Designing a nanobody against a Tenacibaculum MORN repeat protein

The target is a MORN repeat protein from Tenacibaculum: MRTVFILLFVFSSVNILAQKTTWYDNNWKEVKQTEAVFYVPMPKKVKNGYWIVKFYKNGNRYLEGYSSNSKINNELFEGIVNYYDIHGALSKKVSYKNGIINGPKRTYFKTGELQSLGRFKNGKENGVWKTFYKNGKIKTRGKYKDGEKVGIWKTFYKNVY

The starting nanobody, numbered sequentially along its chain, is: QVQLQESGGGLVQAGGSLRLSCAASGRTFFIIGMGWYRQAPGKERELVATINFAGSTNYADSVRGRFTIARDNAKNTVYLQMNSLNPEDTAVYYCNAKAYSGETGADYYYWGQGTQVTVSS

Predicted structure:
Amino acid sequence: MRTVFILLFVFSSVNILAQKTTWYDNNWKEVKQTEAVFYVPMPKKVKNGYWIVKFYKNGNRYLEGYSSNSKINNELFEGIVNYYDIHGALSKKVSYKNGIINGPKRTYFKTGELQSLGRFKNGKENGVWKTFYKNGKIKTRGKYKDGEKVGIWKTFYKNVY
Amino acid sequence: QVQLQESGGGLVQAGGSLRLSCAASGRTFFIIGMGWYRQAPGKERELVATINFAGSTNYADSVRGRFTIARDNAKNTVYLQMNSLNPEDTAVYYCNAKAYSGETGADYYYWGQGTQVTVSS
């Protein structure tokens, strides 16, 4: 059990000073603001690590999550990282351990319904994986082991009605 | 919490100009965007202009070409330059800010107390 202390570590100032924000192109190379499609505020120091947020240039979030370091684009994410599309819709939730995908992953249709659910172990798909139709009914189900499909994979077709 | 302090309102003759300022202070992780709204007597509050951190702007049709919004990100301050004012621009002007709080996934909106702009004919 972990207590998440969401401390506003002292960004207190009369002016709410903008920390150094960095700007990135579509390949995540640091560029001038005029060439950027993303921007990243300085990571916010929290207990034992940093809260990371990255924005599309339009101000919508691209991702947010906790990292044990502050190295933008070389983060050591820990726990759940949320990813969003350019219109602000949640697109996926990905679990990390020491910067490597590990644990549950969920993806969502643009309209918000669960699209897929599965797990990773040390960066590779592992265990039961499911995909869904927008109406919530299962579309596919099967297992991975060490990133490879194993056993029988079932496809469930929509009813005509 | 974020506090917004407007300044620069007042009385001006038609055809004149005013510049409004609004400084944000207090505690938040990041201010995503800032803007100006106005409310004339008997009317609903309406958007005037917004500007995001990257400098992208949006204007109400009624002010486009006459008003210019600008933002100083280092000072967390937004400005509204109002030119060619007419009596229909008379209203209380409110500063607004959209702040990212972090871990909660929620954005918060903050409002200033407002500054009166009066345009006489």

All structures and effects described here come from computational prediction, not measurement, and real binding may differ.

The first variant, A54G+S56G, is predicted to be severely damaging. In the starting design, which serves as the reference, CDR2 residue Ala54 rests against the target's Trp23 and Lys57 and hydrogen-bonds through its backbone to Gln33, while Ser56 makes no lasting contact. The variant has no reliable binding mode, perhaps because the glycines remove a methyl contact and loosen the loop.

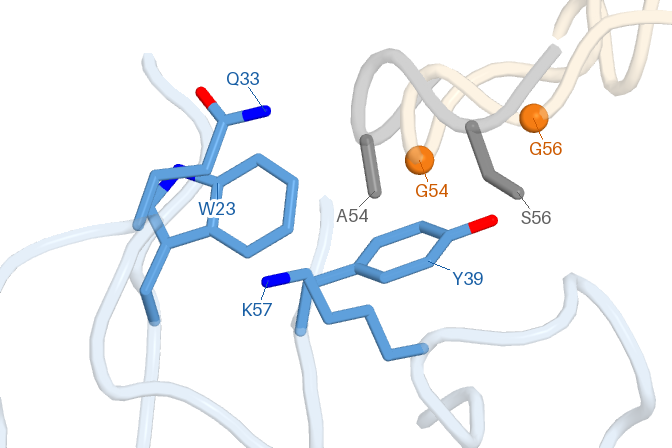
A54G+S56G near target Trp23, Gln33, Tyr39 and Lys57, with old side chains gray, new ones orange and target residues blue. Throughout, dashed lines are the polar contacts of just the one model drawn; the description keeps to bonds found in a majority of the models.

I32R+E103R is predicted to be tolerated, with no clear gain. In CDR1, Ile32 lies against the target's Phe55 and Gly59; arginine keeps the Phe55 contact and hydrogen-bonds to the Gly59 backbone. In CDR3, Arg103 leans on target Trp51 as glutamate did. The binder's Tyr100, however, loses its packing against Phe55 and Arg61, which may offset the new bond. The reference stays.

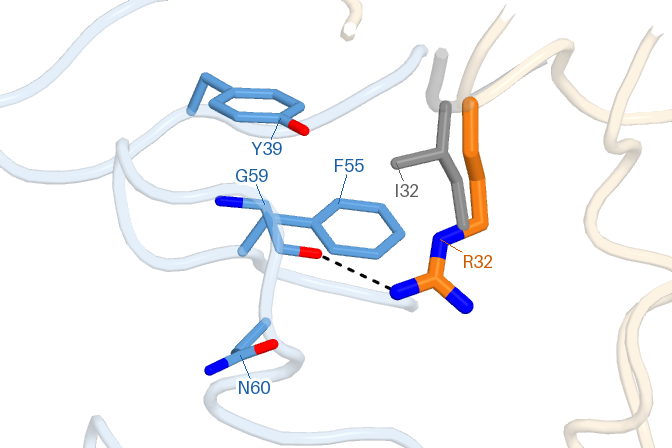
I32R beside target Tyr39, Phe55, Gly59 and Asn60.

For F30G+Y100V, the prediction is damaging. CDR1's Phe30 covers the target's Tyr39, Pro41 and Phe55. CDR3's Tyr100 hydrogen-bonds to target Trp51 and Glu64 and nestles among Trp51, Val53, Phe55 and Arg61. Without these rings the nanobody docks differently, with Gly30 free and Val100 against target Trp28, suggesting that one or both anchor the original arrangement.

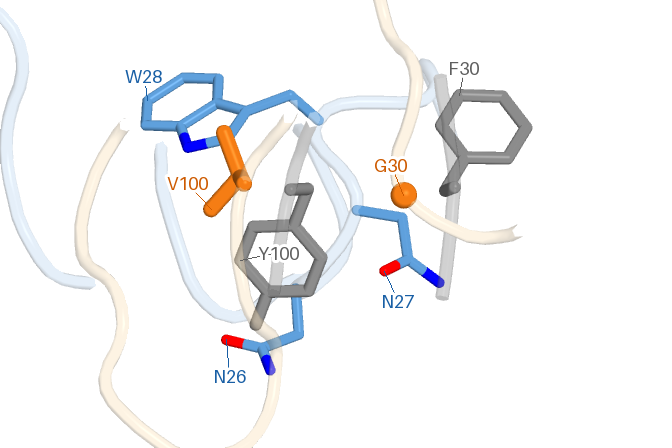
F30G+Y100V near target Asn26, Asn27 and Trp28, with the old binder laid onto the new pose.

A54Q+A106Q is predicted to be highly damaging. The model cannot place this variant with confidence. Since CDR3's Ala106 only grazes the target's Arg61, the likelier cause is glutamine crowding the space Ala54 occupies beside target Trp23 and Lys57, though the pair cannot be separated.

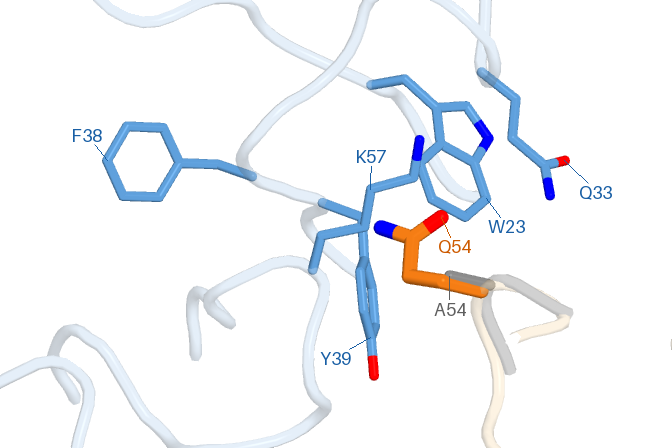
A54Q near target Trp23, Gln33, Phe38, Tyr39 and Lys57, with the variant laid onto the earlier pose.

F30Y+Y100F is also expected to be severely damaging. No dependable complex emerges, although both positions stay aromatic. Phe100 lacks the hydroxyl suited to bonding with the target's Trp51 and Glu64, while Tyr30 brings a hydroxyl into a largely nonpolar patch. Either change could be responsible.

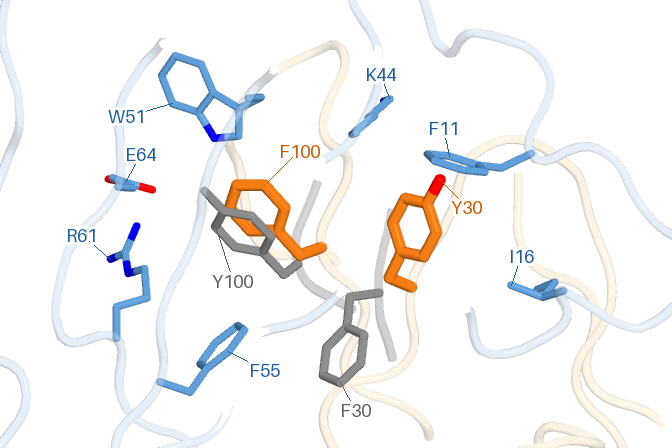
F30Y+Y100F laid onto the earlier pose, with target Phe11, Ile16, Lys44, Trp51, Phe55, Arg61 and Glu64.

With F30N+G105S, the predicted effect is again strongly damaging. The binding mode becomes uncertain. Small, polar asparagine is a poor substitute for Phe30 on the target's aromatic surface, which may suffice to explain this. The effect of serine in CDR3, where the Gly105 backbone bonds to target Arg61, remains unknown.

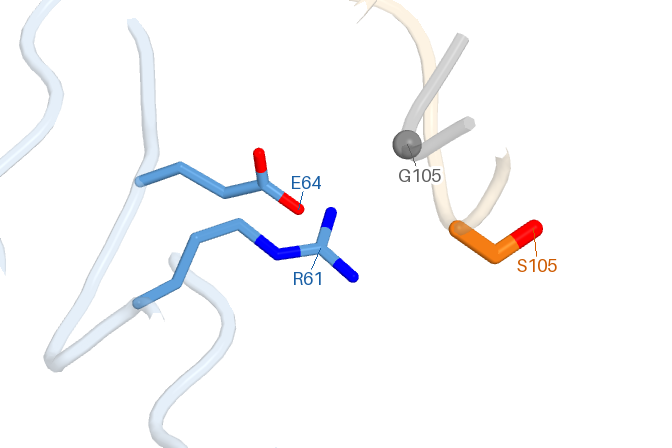
G105S near target Arg61 and Glu64, with the variant laid onto the earlier pose.

T28D+G105R is predicted to be advantageous. In CDR1, Thr28 touched the target's Ile16, whereas Asp28 lies against Lys44 and forms a salt bridge with it. Arg105 keeps the backbone bond to target Arg61, adds packing against Trp51 and Glu64, and hydrogen-bonds to the Ile80 backbone. The nanobody shifts, and its Phe29 leaves target Lys44, Trp51 and Val53, but the new interactions apparently outweigh that loss. This variant becomes the reference.

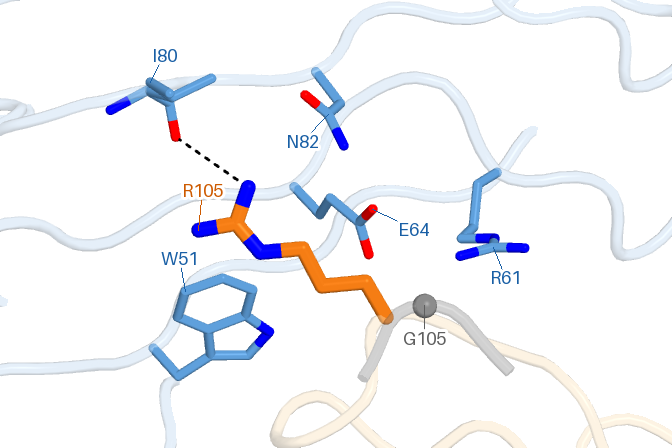
G105R among target Trp51, Arg61, Glu64, Ile80 and Asn82.

A54L+D107Q is predicted to be very damaging. No trustworthy pose remains. Leucine may be too bulky for Ala54's place against the target's Trp23 and Lys57, although neutralizing CDR3's Asp107, at the fringe of positively charged target Arg61, could also contribute.

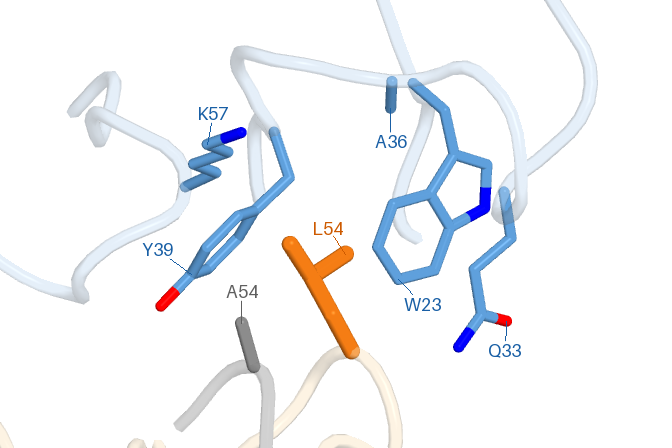
A54L near target Trp23, Gln33, Ala36, Tyr39 and Lys57.

G102L+A106R comes out as advantageous in the prediction. CDR3's Gly102 hardly reached the target's Trp51, but leucine extends to Lys44, whose long hydrocarbon stem suits a nonpolar partner. The binder's Asp28 gives up its packing there while keeping the salt bridge. Arg106 finds no stable partner, so the contacts point toward Leu102 without proving its role. Both mutations enter the reference.

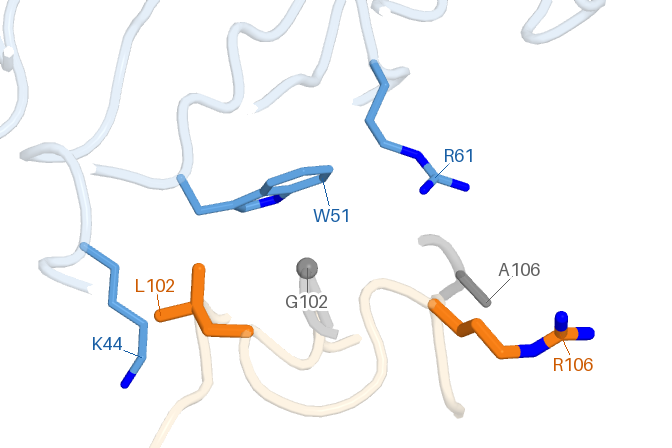
G102L+A106R with target Lys44, Trp51 and Arg61.

S56D+L102F is predicted to be advantageous as well. Where Leu102 met only the target's Lys44, phenylalanine spans Lys44, Trp51 and Val53, the patch that the binder's Phe29 vacated. Its broad ring plausibly covers this surface better. Asp56 just brushes target Lys57, with a complementary charge, while a salt bridge between binder Asp107 and target Arg61 disappears. This pair is carried forward in the new reference.

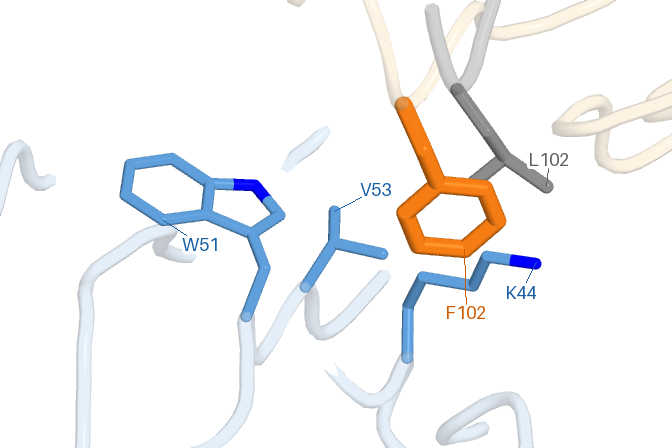
L102F against target Lys44, Trp51 and Val53.

The model predicts F29K+R105P to be damaging. Phe29 no longer has a consistent contact, and lysine only skims the target's Leu17. Pro105 still touches target Trp51 but loses the backbone hydrogen bond to Arg61. Proline has no amide hydrogen and restricts loop shape, either of which could explain that loss.

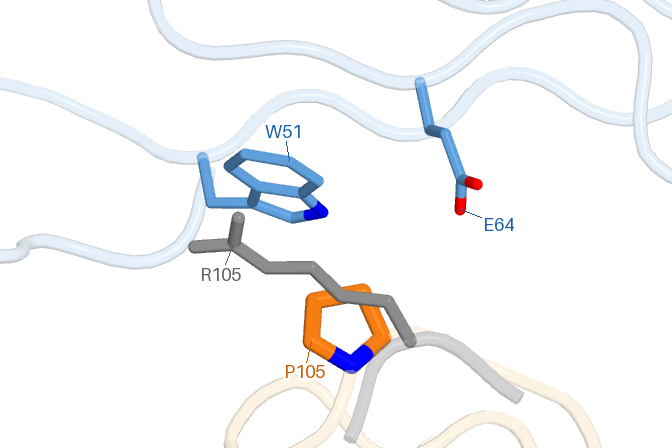
R105P near target Trp51 and Glu64.

I32D+R105K is likewise predicted to be damaging. Asp32 abandons the target's Phe55 and Gly59 to touch and hydrogen-bond with Tyr39. As the pose shifts, binder Asn52 gains a bond to the target's Lys57 backbone and Ala54 reaches Tyr39. Lys105 preserves arginine's contacts with Trp51 and Arg61, so losing the nonpolar cover over Phe55 seems the likelier cost.

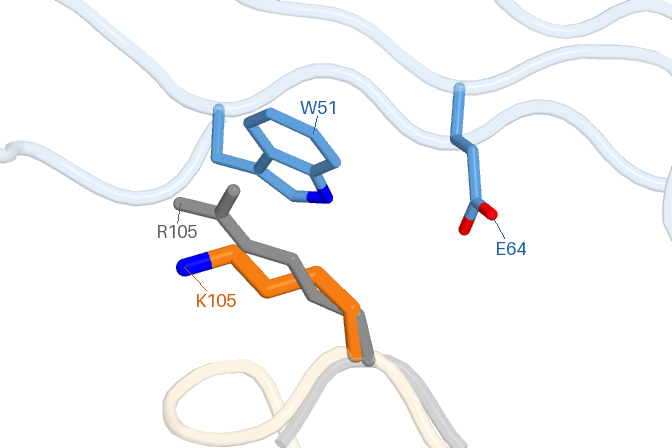
R105K near target Trp51 and Glu64.

A54I+R105G is expected to be strongly damaging. Ile54 retains alanine's contacts with the target's Trp23, Lys57 and Gln33. Gly105 keeps the backbone bond to target Arg61 but has no side chain to lay on Trp51. That is the visible loss, though strain from the branched isoleucine cannot be excluded.

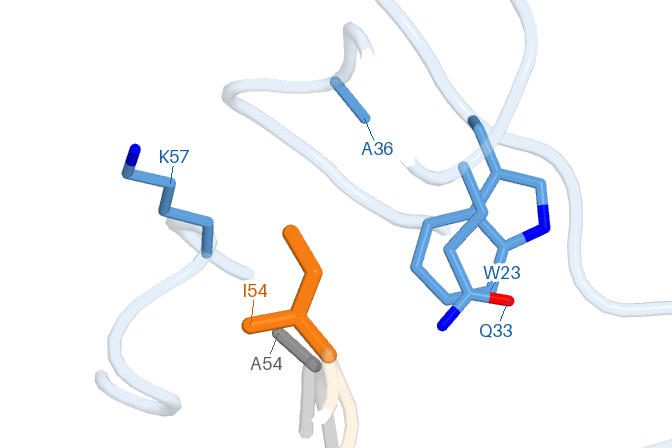
A54I among target Trp23, Gln33, Ala36 and Lys57.

N52L+R106S is predicted to be tolerated, leaving the reference unchanged. CDR2's Asn52, now only loosely near the target's Lys57 and Asn58, gives way to a leucine resting on Asn58. Serine drops Arg106's marginal contact with target Arg61. Both positions appear peripheral.

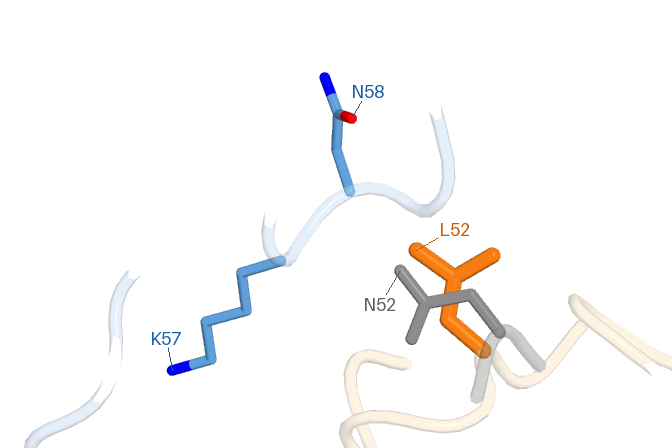
N52L beside target Lys57 and Asn58.

For R105W+D107W, the predicted outcome is damaging. Trp105 maintains the contact with the target's Trp51 and the backbone bond to Arg61, while Trp107 loses aspartate's faint contact with Arg61. The contacts do not explain the decline well; removing charges near target Glu64 and Arg61 is one possibility.

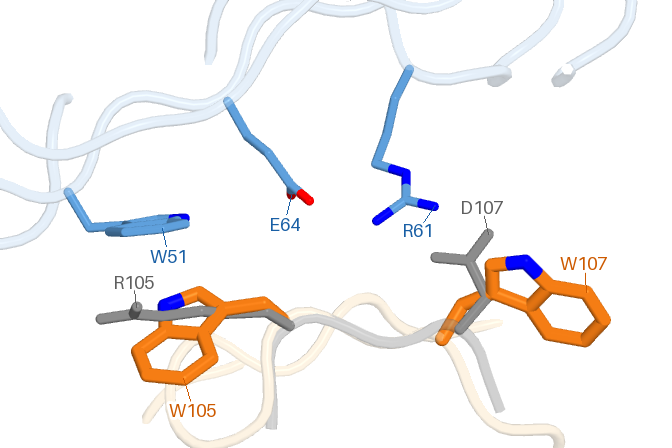
R105W+D107W with target Trp51, Arg61 and Glu64.

F102V+R105G is predicted to be severely damaging. Valine reaches only the target's Lys44, giving up Trp51 and Val53. Gly105 also leaves Trp51 and loses the backbone bond to Arg61. The shifted pose restores the salt bridge from binder Asp107 to target Arg61, but this apparently cannot compensate for uncovering so much of Trp51.

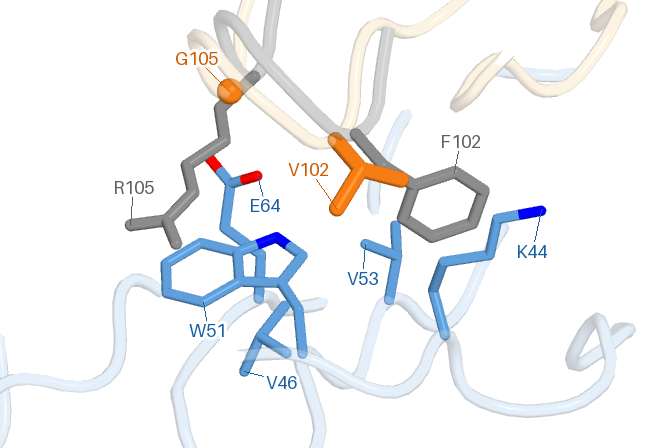
F102V+R105G with target Lys44, Val46, Trp51, Val53 and Glu64.

D56N+F102V is damaging in the prediction. Asn56 loses the light contact with the target's Lys57, and Val102 touches Lys44 and Trp51 but misses Val53. The nanobody shifts: its Phe30 moves from target Tyr39 toward Lys44 and Val53, and its Asn52 bonds to the Lys57 backbone. Meanwhile Asp28 loses its salt bridge and Tyr100 leaves target Phe55. The decline is milder than with F102V+R105G, consistent with both Phe102 and Arg105 contributing.

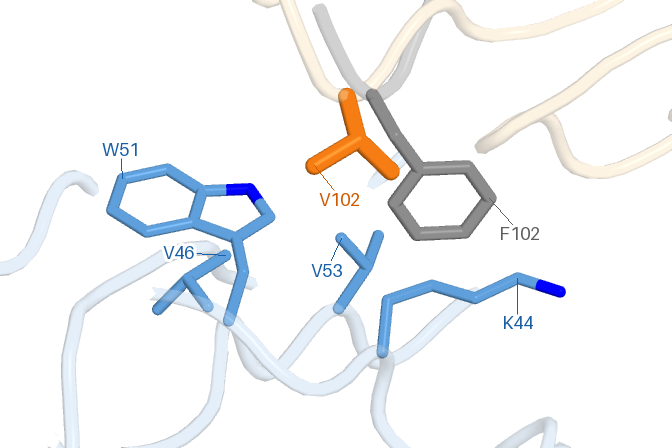
F102V near target Lys44, Val46, Trp51 and Val53.

A54S+D107E is predicted to be tolerated. Serine, close to alanine in size, keeps the contacts with the target's Trp23, Lys57 and Gln33 and adds a hydrogen bond to the Lys57 backbone. The longer Glu107 forms a salt bridge with target Arg61. These additions bring no clear gain, perhaps because exposed polar groups are already well satisfied by water, and the reference stands.

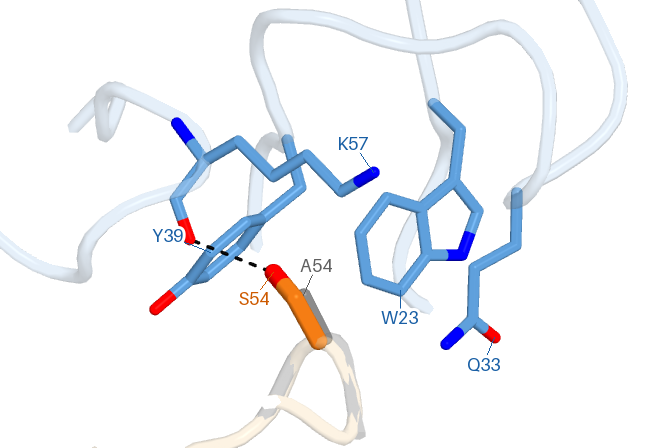
A54S among target Trp23, Gln33, Tyr39 and Lys57.

The best design carries T28D+S56D+G102F+G105R+A106R. It has a confidently modelled interface and is predicted to be far better than the starting nanobody: QVQLQESGGGLVQAGGSLRLSCAASGRDFFIIGMGWYRQAPGKERELVATINFAGDTNYADSVRGRFTIARDNAKNTVYLQMNSLNPEDTAVYYCNAKAYSFETRRDYYYWGQGTQVTVSS

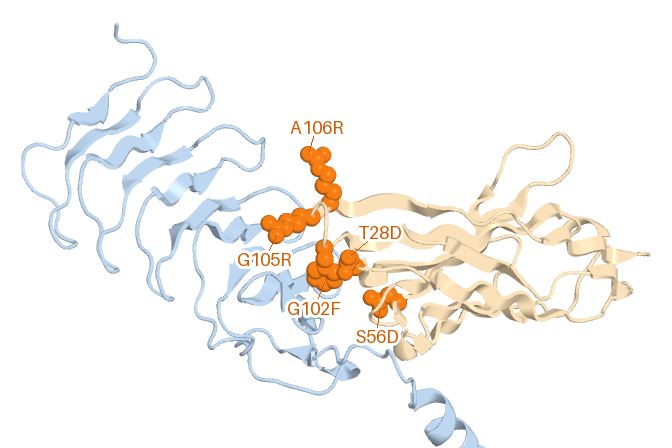
The final complex, with the target pale blue, the binder pale orange and side chains that differ from the start as orange spheres.

The predictions favor a binder that covers this target's exposed aromatic strands with rings of its own. Phe30 lies over the target's Tyr39, Pro41 and Phe55, and the binder's Phe53, never varied, over Thr21, Trp23 and Tyr39. Tyr100 combines packing with hydrogen bonds to target Trp51 and Glu64, and Phe102 spans Lys44, Trp51 and Val53. Around these, the favored residues are an acid at binder position 28 facing target Lys44, isoleucine or arginine at 32 against Phe55, and arginine at 105, with its side chain on Trp51 and its backbone bonded to Arg61. Position 54 appears to suit alanine or serine, while 52, 103 and 106 seem more permissive.

The predictions argue against replacing Phe30 or Tyr100, shrinking Phe102, placing aspartate at 32, removing Arg105, or using glycine or a bulky residue at 54. Because every variant pairs mutations, these single-position preferences remain inferences. Extra polar contacts at the rim offer little predicted benefit, especially when they come at the expense of central packing.